# Mutating an antibody Fv against a Micrococcales toxin

Target toxin, possibly a single domain of it: MSITWSSAAGKHGIARDEVIFAMSRAHLVVDPFGPRRAGRLRPPALYIGPSRSGTLEILAMHEPPRHIFVFHVMRLRHSTAAAVGYEGEGT

Starting Fv, heavy and light variable domains: VH: EVKLVESGGGLVKPGGSLKLSCAASGFTSDVYYNSWVRQTADKRLEWVASIIFSGIAWYSGSVKGRFTISRDIARNILYLQMSSLRSEDTAMYYCARHDIDSPDLYYWGQGTLVTVSA VL: DVVVTQTPLSLPVSLGDQASISCRSSQSLVDDDGDNNVEWYLQKPGQSPKLLIYKGSNRFSGVPDRFSGSGSGTDFTLKISRVEAEDLGVYYCFQTGHLPETFGGGTKLEIK

The site combines the toxin's N-terminal residues Met1 to Thr4, a helical patch between Ile20 and Arg25, Tyr47, and the stretch from His62 to Ile68. Numbering runs sequentially along each chain, and residues marked heavy or light belong to the binder. All structures and outcomes here are computed predictions, with no lab measurement behind them.

## Step 1: heavy I100V

The takeaway for heavy I100V is that predicted binding improves. In CDR-H3, the isoleucine packs on target Ser2 and Ile3, while the shorter valine packs on Met1 and Ser2. In the framework, heavy Arg71 gains a hydrogen bond to the target Ser24 backbone, and heavy Ile73 meets target Arg25. Trimming the side chain may let the Fv settle closer. This becomes the running best.

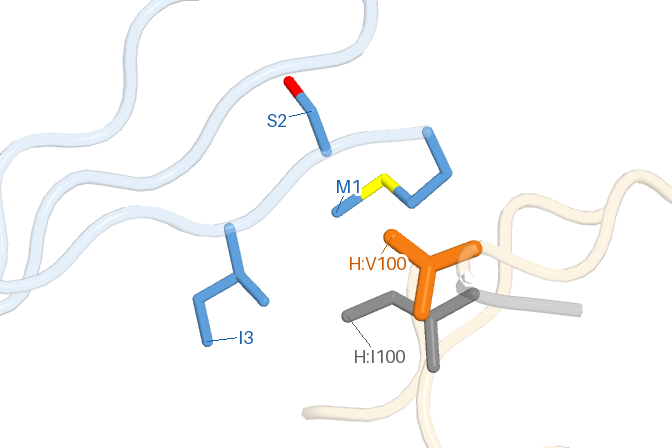
Heavy I100V beside target Met1, Ser2 and Ile3, with the old side chain gray, the new one orange and the target blue. Throughout, dashed lines are the polar contacts of just the one model drawn; the text goes by what most predictions agree on, which may be fewer bonds.

## Step 2: light T96D and G97A

Modelled binding after light T96D and G97A is far worse than that of the running best. In CDR-L3, Thr96 packs on target Arg66, and Gly97 grazes Pro64 and Pro65. The variant has no reliable pose to interpret, though an acid near arginine is evidently no guarantee of a gain.

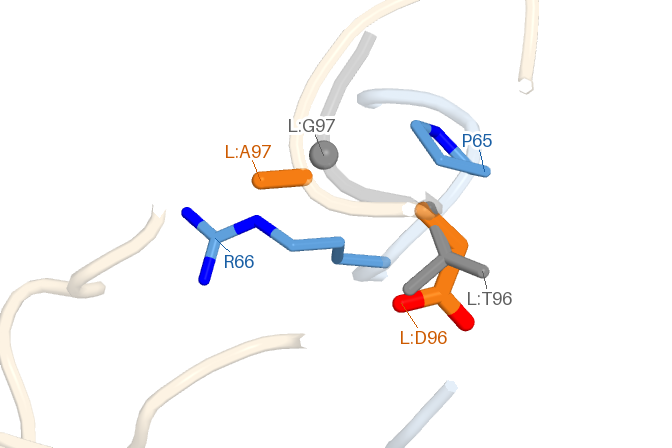
Light T96D and G97A near target Pro65 and Arg66.

## Step 3: heavy Y33L and F53L

The predicted affinity of the heavy Y33L/F53L variant comes out far behind. Heavy Tyr33 in CDR-H1 spans target Met1, Pro65 and Arg66, while heavy Phe53 in CDR-H2 covers Met1, Ile20, Met23 and Ile68. The double mutant cannot be placed confidently. Leucine is hydrophobic too, but may be a poor substitute for a broad, flat ring.

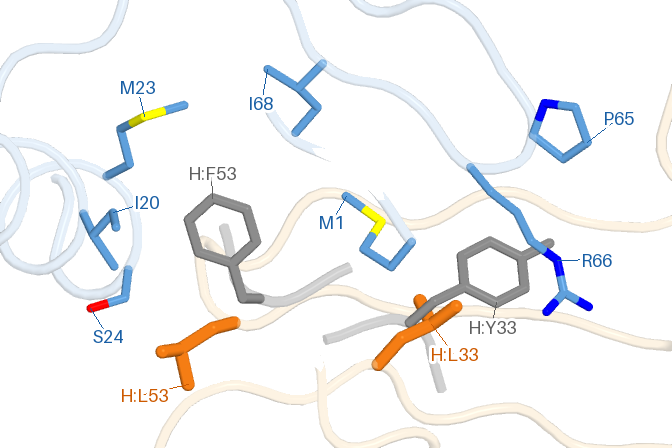
Heavy Y33L and F53L, overlaid on the earlier pose, with target Met1, Ile20, Met23, Pro65, Arg66 and Ile68.

## Step 4: heavy I56Y

For heavy I56Y, predicted binding deteriorates. Both side chains pack on target His62 from CDR-H2. Heavy Phe53 picks up target Ile3 and heavy Trp58 picks up Pro65, so the contacts don't explain the drop.

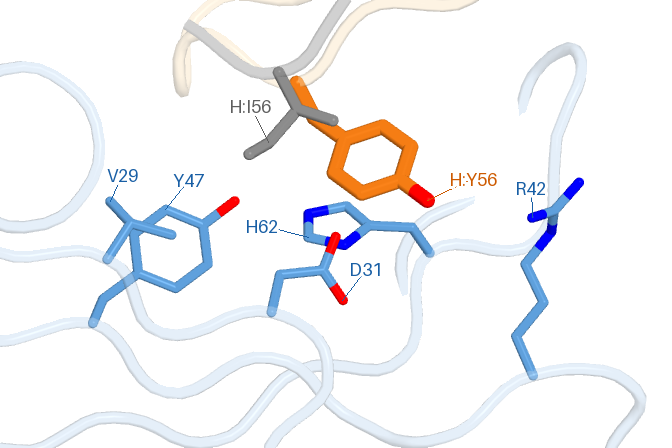
Heavy I56Y near target Tyr47 and His62.

## Step 5: heavy Y33M

Computed binding after heavy Y33M is much worse than the running best's. Methionine keeps target Met1 and Arg66 but misses Pro65, and heavy Ile73 leaves target Arg25. Aromatic rings stack well against proline, which may be part of tyrosine's value here.

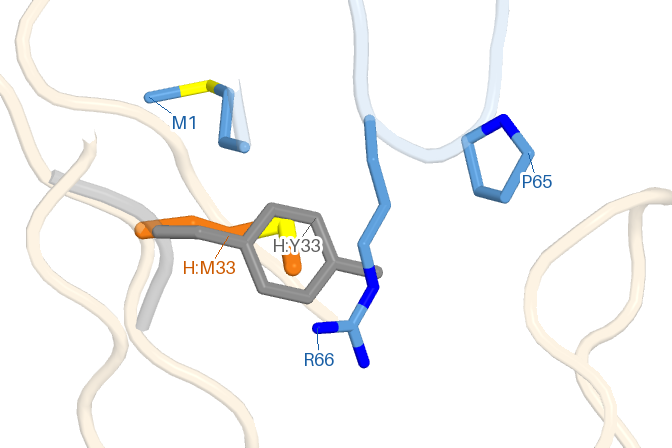
Heavy Y33M with target Met1, Pro65 and Arg66.

## Step 6: heavy Y106Q and light G97D

With heavy Y106Q and light G97D, expected affinity falls well behind. Heavy Tyr106 in CDR-H3 hydrogen-bonds to target Arg66, which glutamine hardly reaches. Light Asp97, like the glycine, only brushes target Pro64 and Pro65, putting a charge beside nonpolar rings. Either change could be responsible.

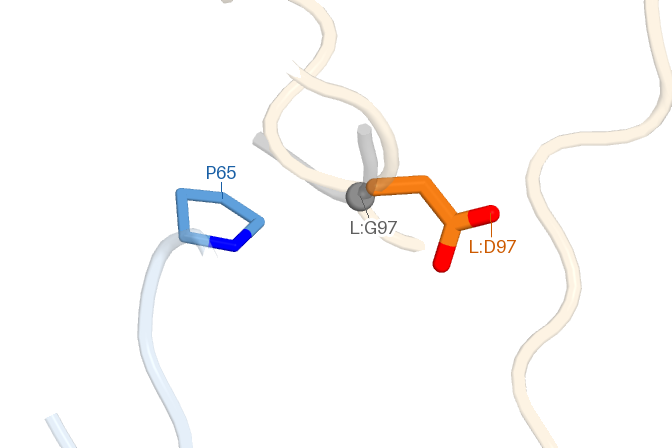
Light G97D beside target Pro65.

## Step 7: heavy W58Y and light D33Y

Heavy W58Y with light D33Y improves predicted binding. In CDR-H2, the new tyrosine keeps tryptophan's packing on target Pro64. In CDR-L1, Asp33 has no steady partner, whereas light Tyr33 hydrogen-bonds to target Glu63 and His67 and packs on His67. That added reach is a plausible cause, though neither mutation is tested alone. Both carry forward.

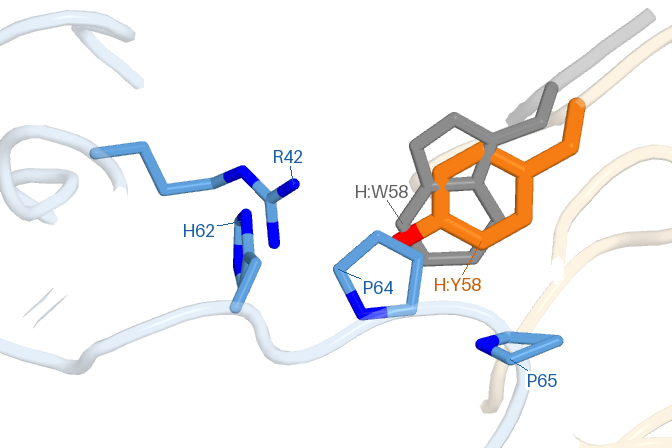
Heavy W58Y near target His62, Pro64 and Pro65.

## Step 8: heavy Y33E and I56Y

After heavy Y33E and I56Y, modelled binding is far below the running best. Heavy Glu33 retains only target Met1, forming no salt bridge with Arg66, while heavy Tyr56 touches His62 and Pro64. The pose shifts, and heavy Ile52 and Phe53 lose target Ile68. I56Y alone cost less in step 4, suggesting that the glutamate adds to the damage.

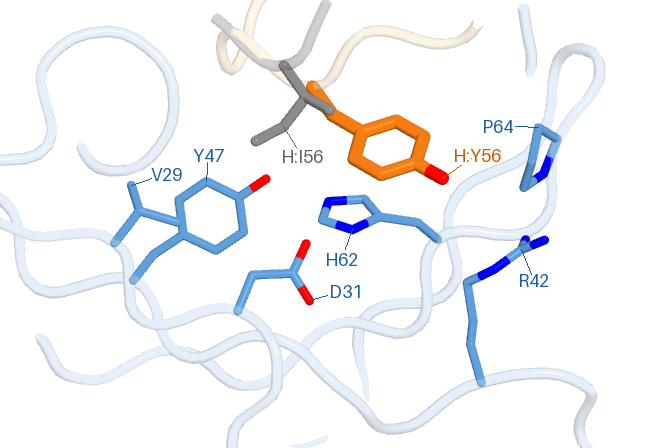
Heavy I56Y near target His62 and Pro64.

## Step 9: heavy I56W

The heavy I56W variant comes out behind in predicted affinity. Tryptophan keeps target His62 and adds Asp31, and light Tyr33 gains target Thr4. As with tyrosine, extra contact brings no benefit, so this position may simply suit a compact side chain.

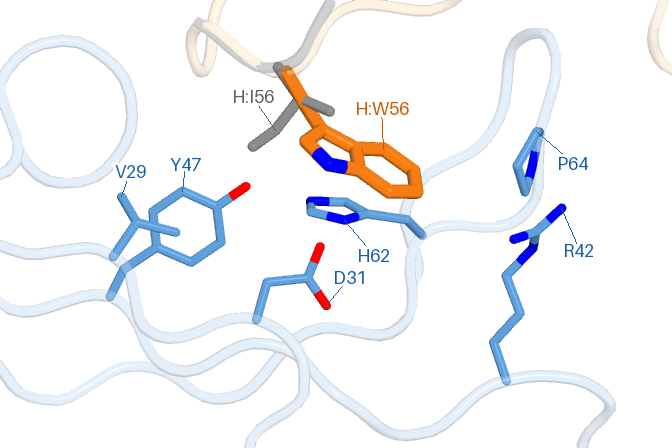
Heavy I56W near target Asp31 and His62.

## Step 10: heavy Y106L and light Y33L

For heavy Y106L with light Y33L, computed binding deteriorates sharply. Leucine side chains cannot hydrogen-bond: heavy Leu106 scarcely meets target Arg66, and light Leu33 trades Glu63 and His67 for packing on Thr4. The Fv also moves, pulling heavy Phe53 off target Met1 and Ile20. The two losses can't be separated.

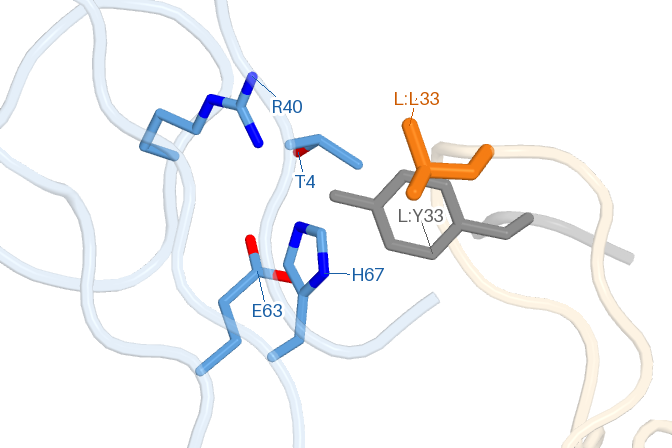
Light Y33L with target Thr4, Glu63 and His67.

## Step 11: heavy S54T and light N37H

Predicted binding after heavy S54T and light N37H is better than that of the running best. In CDR-H2, threonine preserves serine's hydrogen bond to target Tyr47 and its packing on Met23 and Tyr47, while adding a methyl group. Light position 37, in CDR-L1, has no steady contact either way.

Elsewhere, heavy Val31 gains target Ile3 and heavy His98 packs on Met1, but other contacts go, including heavy Tyr106's bond to Arg66. The source of the gain is unclear. Both mutations are kept.

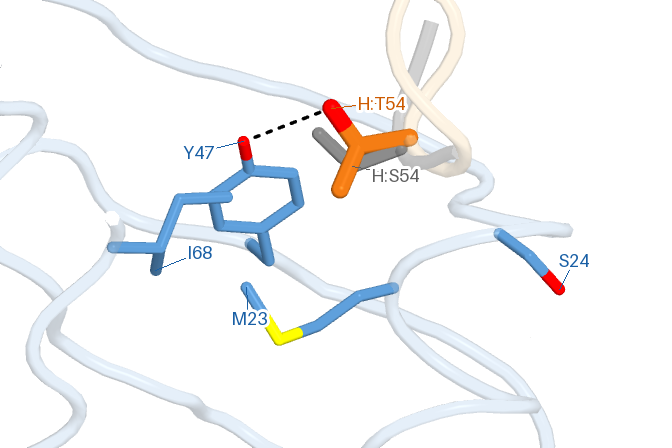
Heavy S54T beside target Met23 and Tyr47.

## Step 12: heavy F53W and T54S

The heavy F53W/T54S variant trails by a wide margin in expected affinity. Tryptophan adds target Ile3, Met23, Ser24 and a hydrogen bond to the Ile20 backbone, while serine keeps threonine's partners. Since earlier running bests carried serine, the bulkier ring is the likelier culprit, although the contacts alone don't explain the loss.

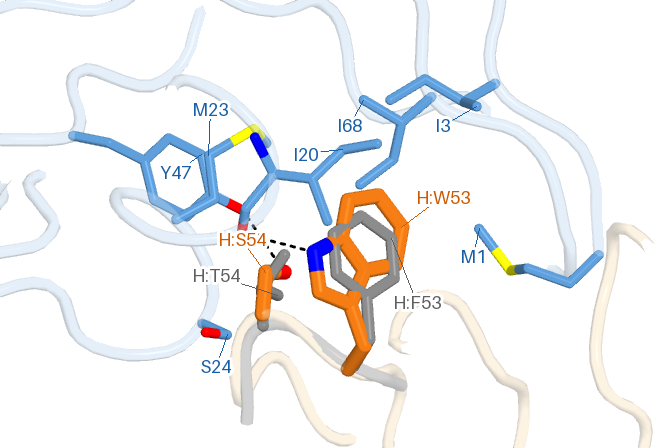
Heavy F53W and T54S against target Ile20, Met23, Ser24, Tyr47 and Ile68.

## Step 13: heavy S35D and Y58K

With heavy S35D and Y58K, predicted binding deteriorates badly. Heavy Ser35 has no steady contact, and aspartate only skims target Pro65. Heavy Lys58 gives up Pro64 for a salt bridge with target Asp31. The pose changes, and heavy Tyr33 and Phe53 both leave target Met1, a loss the new charge pair apparently cannot repay.

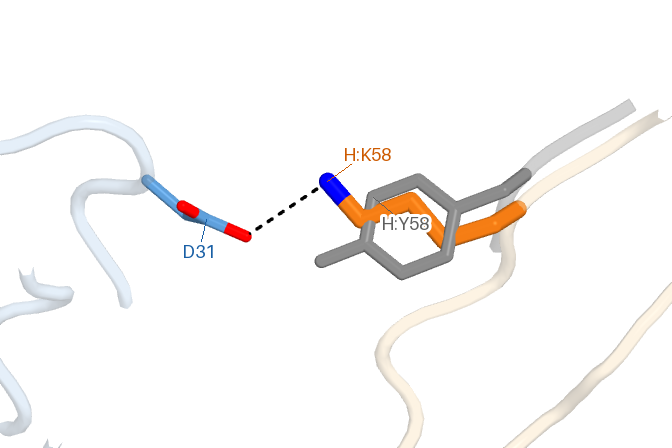
Heavy Y58K near target Asp31, with the old binder overlaid on the new pose.

## Step 14: heavy Y33F and F53L

Modelled binding after heavy Y33F and F53L is much weaker than the running best's. Heavy Phe33 loses target Pro65, and heavy Leu53 swaps Ile20 for Ile3. The framework contacts with target Ser24 and Arg25 also vanish. Tyrosine's hydroxyl may matter as well as its ring, but F53L confounds the comparison.

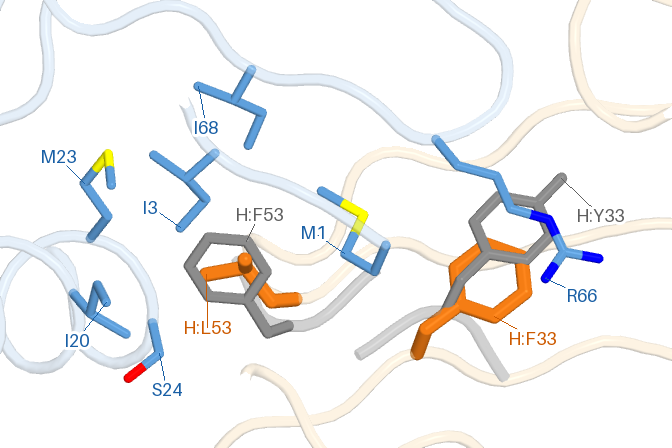
Heavy Y33F and F53L near target Met1, Ile3, Ile20, Arg66 and Ile68.

## Step 15: light Y33W and E101M

In predicted affinity, the light Y33W/E101M variant comes out far behind. Light Tyr33 now makes only glancing contact, and tryptophan packs on target Glu63 and His67. In CDR-L3, methionine keeps target Pro65 but loses Glu101's salt bridge to Arg66. That loss is a plausible cause, even though light Glu39 forms a bridge to the same arginine.

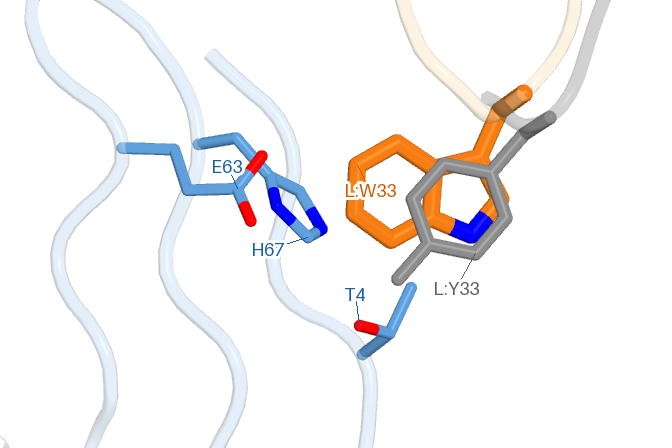
Light Y33W with target Thr4, Glu63 and His67.

## Step 16: heavy D104S

For heavy D104S, computed binding holds steady. Neither side chain engages the target consistently from this CDR-H3 position, which fits the neutral result. Heavy His98 trades packing on target Met1 for a hydrogen bond to Arg66. The running best is unchanged.

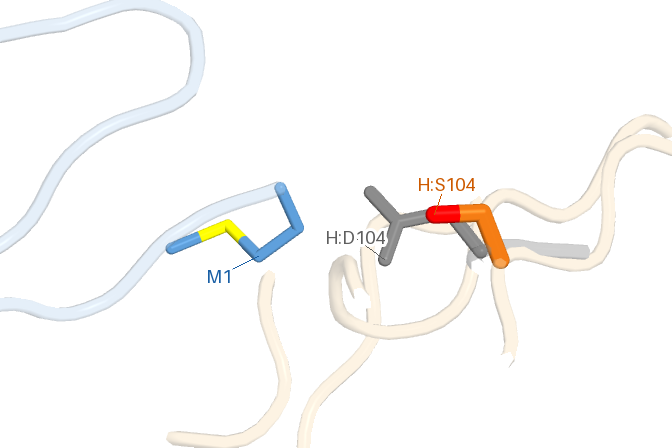
Heavy D104S with target Met1.

## Step 17: heavy Y58N and light E101I

Predicted binding after heavy Y58N and light E101I is far worse than that of the running best. Asparagine barely reaches target Pro64, and isoleucine packs on Pro64 and Pro65 but cannot pair with Arg66. The Fv repositions, taking heavy Tyr33 and Phe53 off target Met1. Losing either the ring or the charge could explain this.

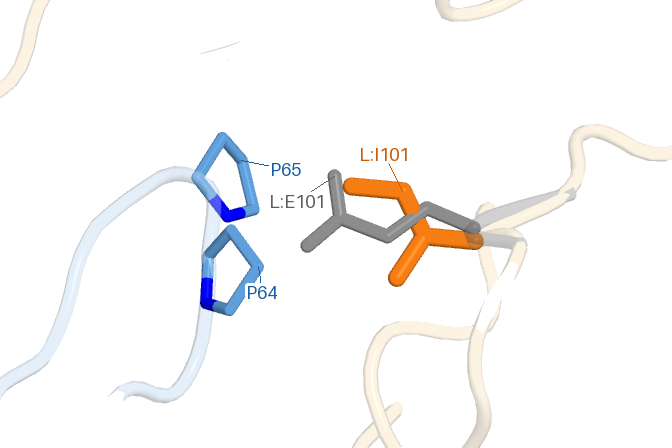
Light E101I near target Pro64 and Pro65, with the old binder overlaid on the new pose.

## The final design and what this target wants

The overall best comes from step 11 and carries heavy S54T, W58Y and I100V plus light D33Y and N37H. It has a confidently modelled interface and is predicted to bind far better than the start.

Final Fv: VH: EVKLVESGGGLVKPGGSLKLSCAASGFTSDVYYNSWVRQTADKRLEWVASIIFTGIAYYSGSVKGRFTISRDIARNILYLQMSSLRSEDTAMYYCARHDVDSPDLYYWGQGTLVTVSA VL: DVVVTQTPLSLPVSLGDQASISCRSSQSLVDDYGDNHVEWYLQKPGQSPKLLIYKGSNRFSGVPDRFSGSGSGTDFTLKISRVEAEDLGVYYCFQTGHLPETFGGGTKLEIK

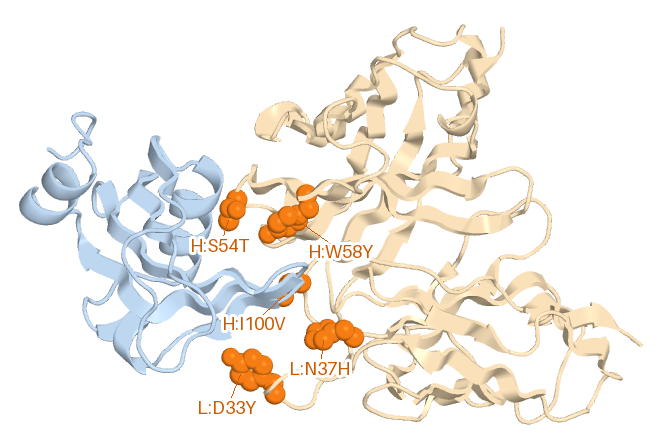
The final complex, with the target pale blue, the binder pale orange and the mutated side chains as orange spheres.

The predictions favor hydrophobic cover around target Met1, Ile3, Ile20 and Ile68, supplied by heavy Val31, Tyr33, Ile52, Phe53 and Val100. Heavy Tyr33 also reaches Pro65 and Arg66, and every variant replacing it fares much worse, although only methionine is tested alone. Nearby, the models prefer a small hydroxyl residue at heavy 54 for target Tyr47, and isoleucine over large aromatics at heavy 56 for His62.

Along target Pro64 to Arg66, they favor an aromatic ring at heavy 58, with light Thr96, Gly97 and Leu99 retained and light Glu101 paired with the arginine. Tyrosines at light 33 and heavy 106 are worth keeping, though their hydrogen bonds come and go. Much of this evidence rests on paired mutations.

The predictions argue against new charges beside the prolines, resizing heavy Phe53, and adding bulk merely to touch more of the target.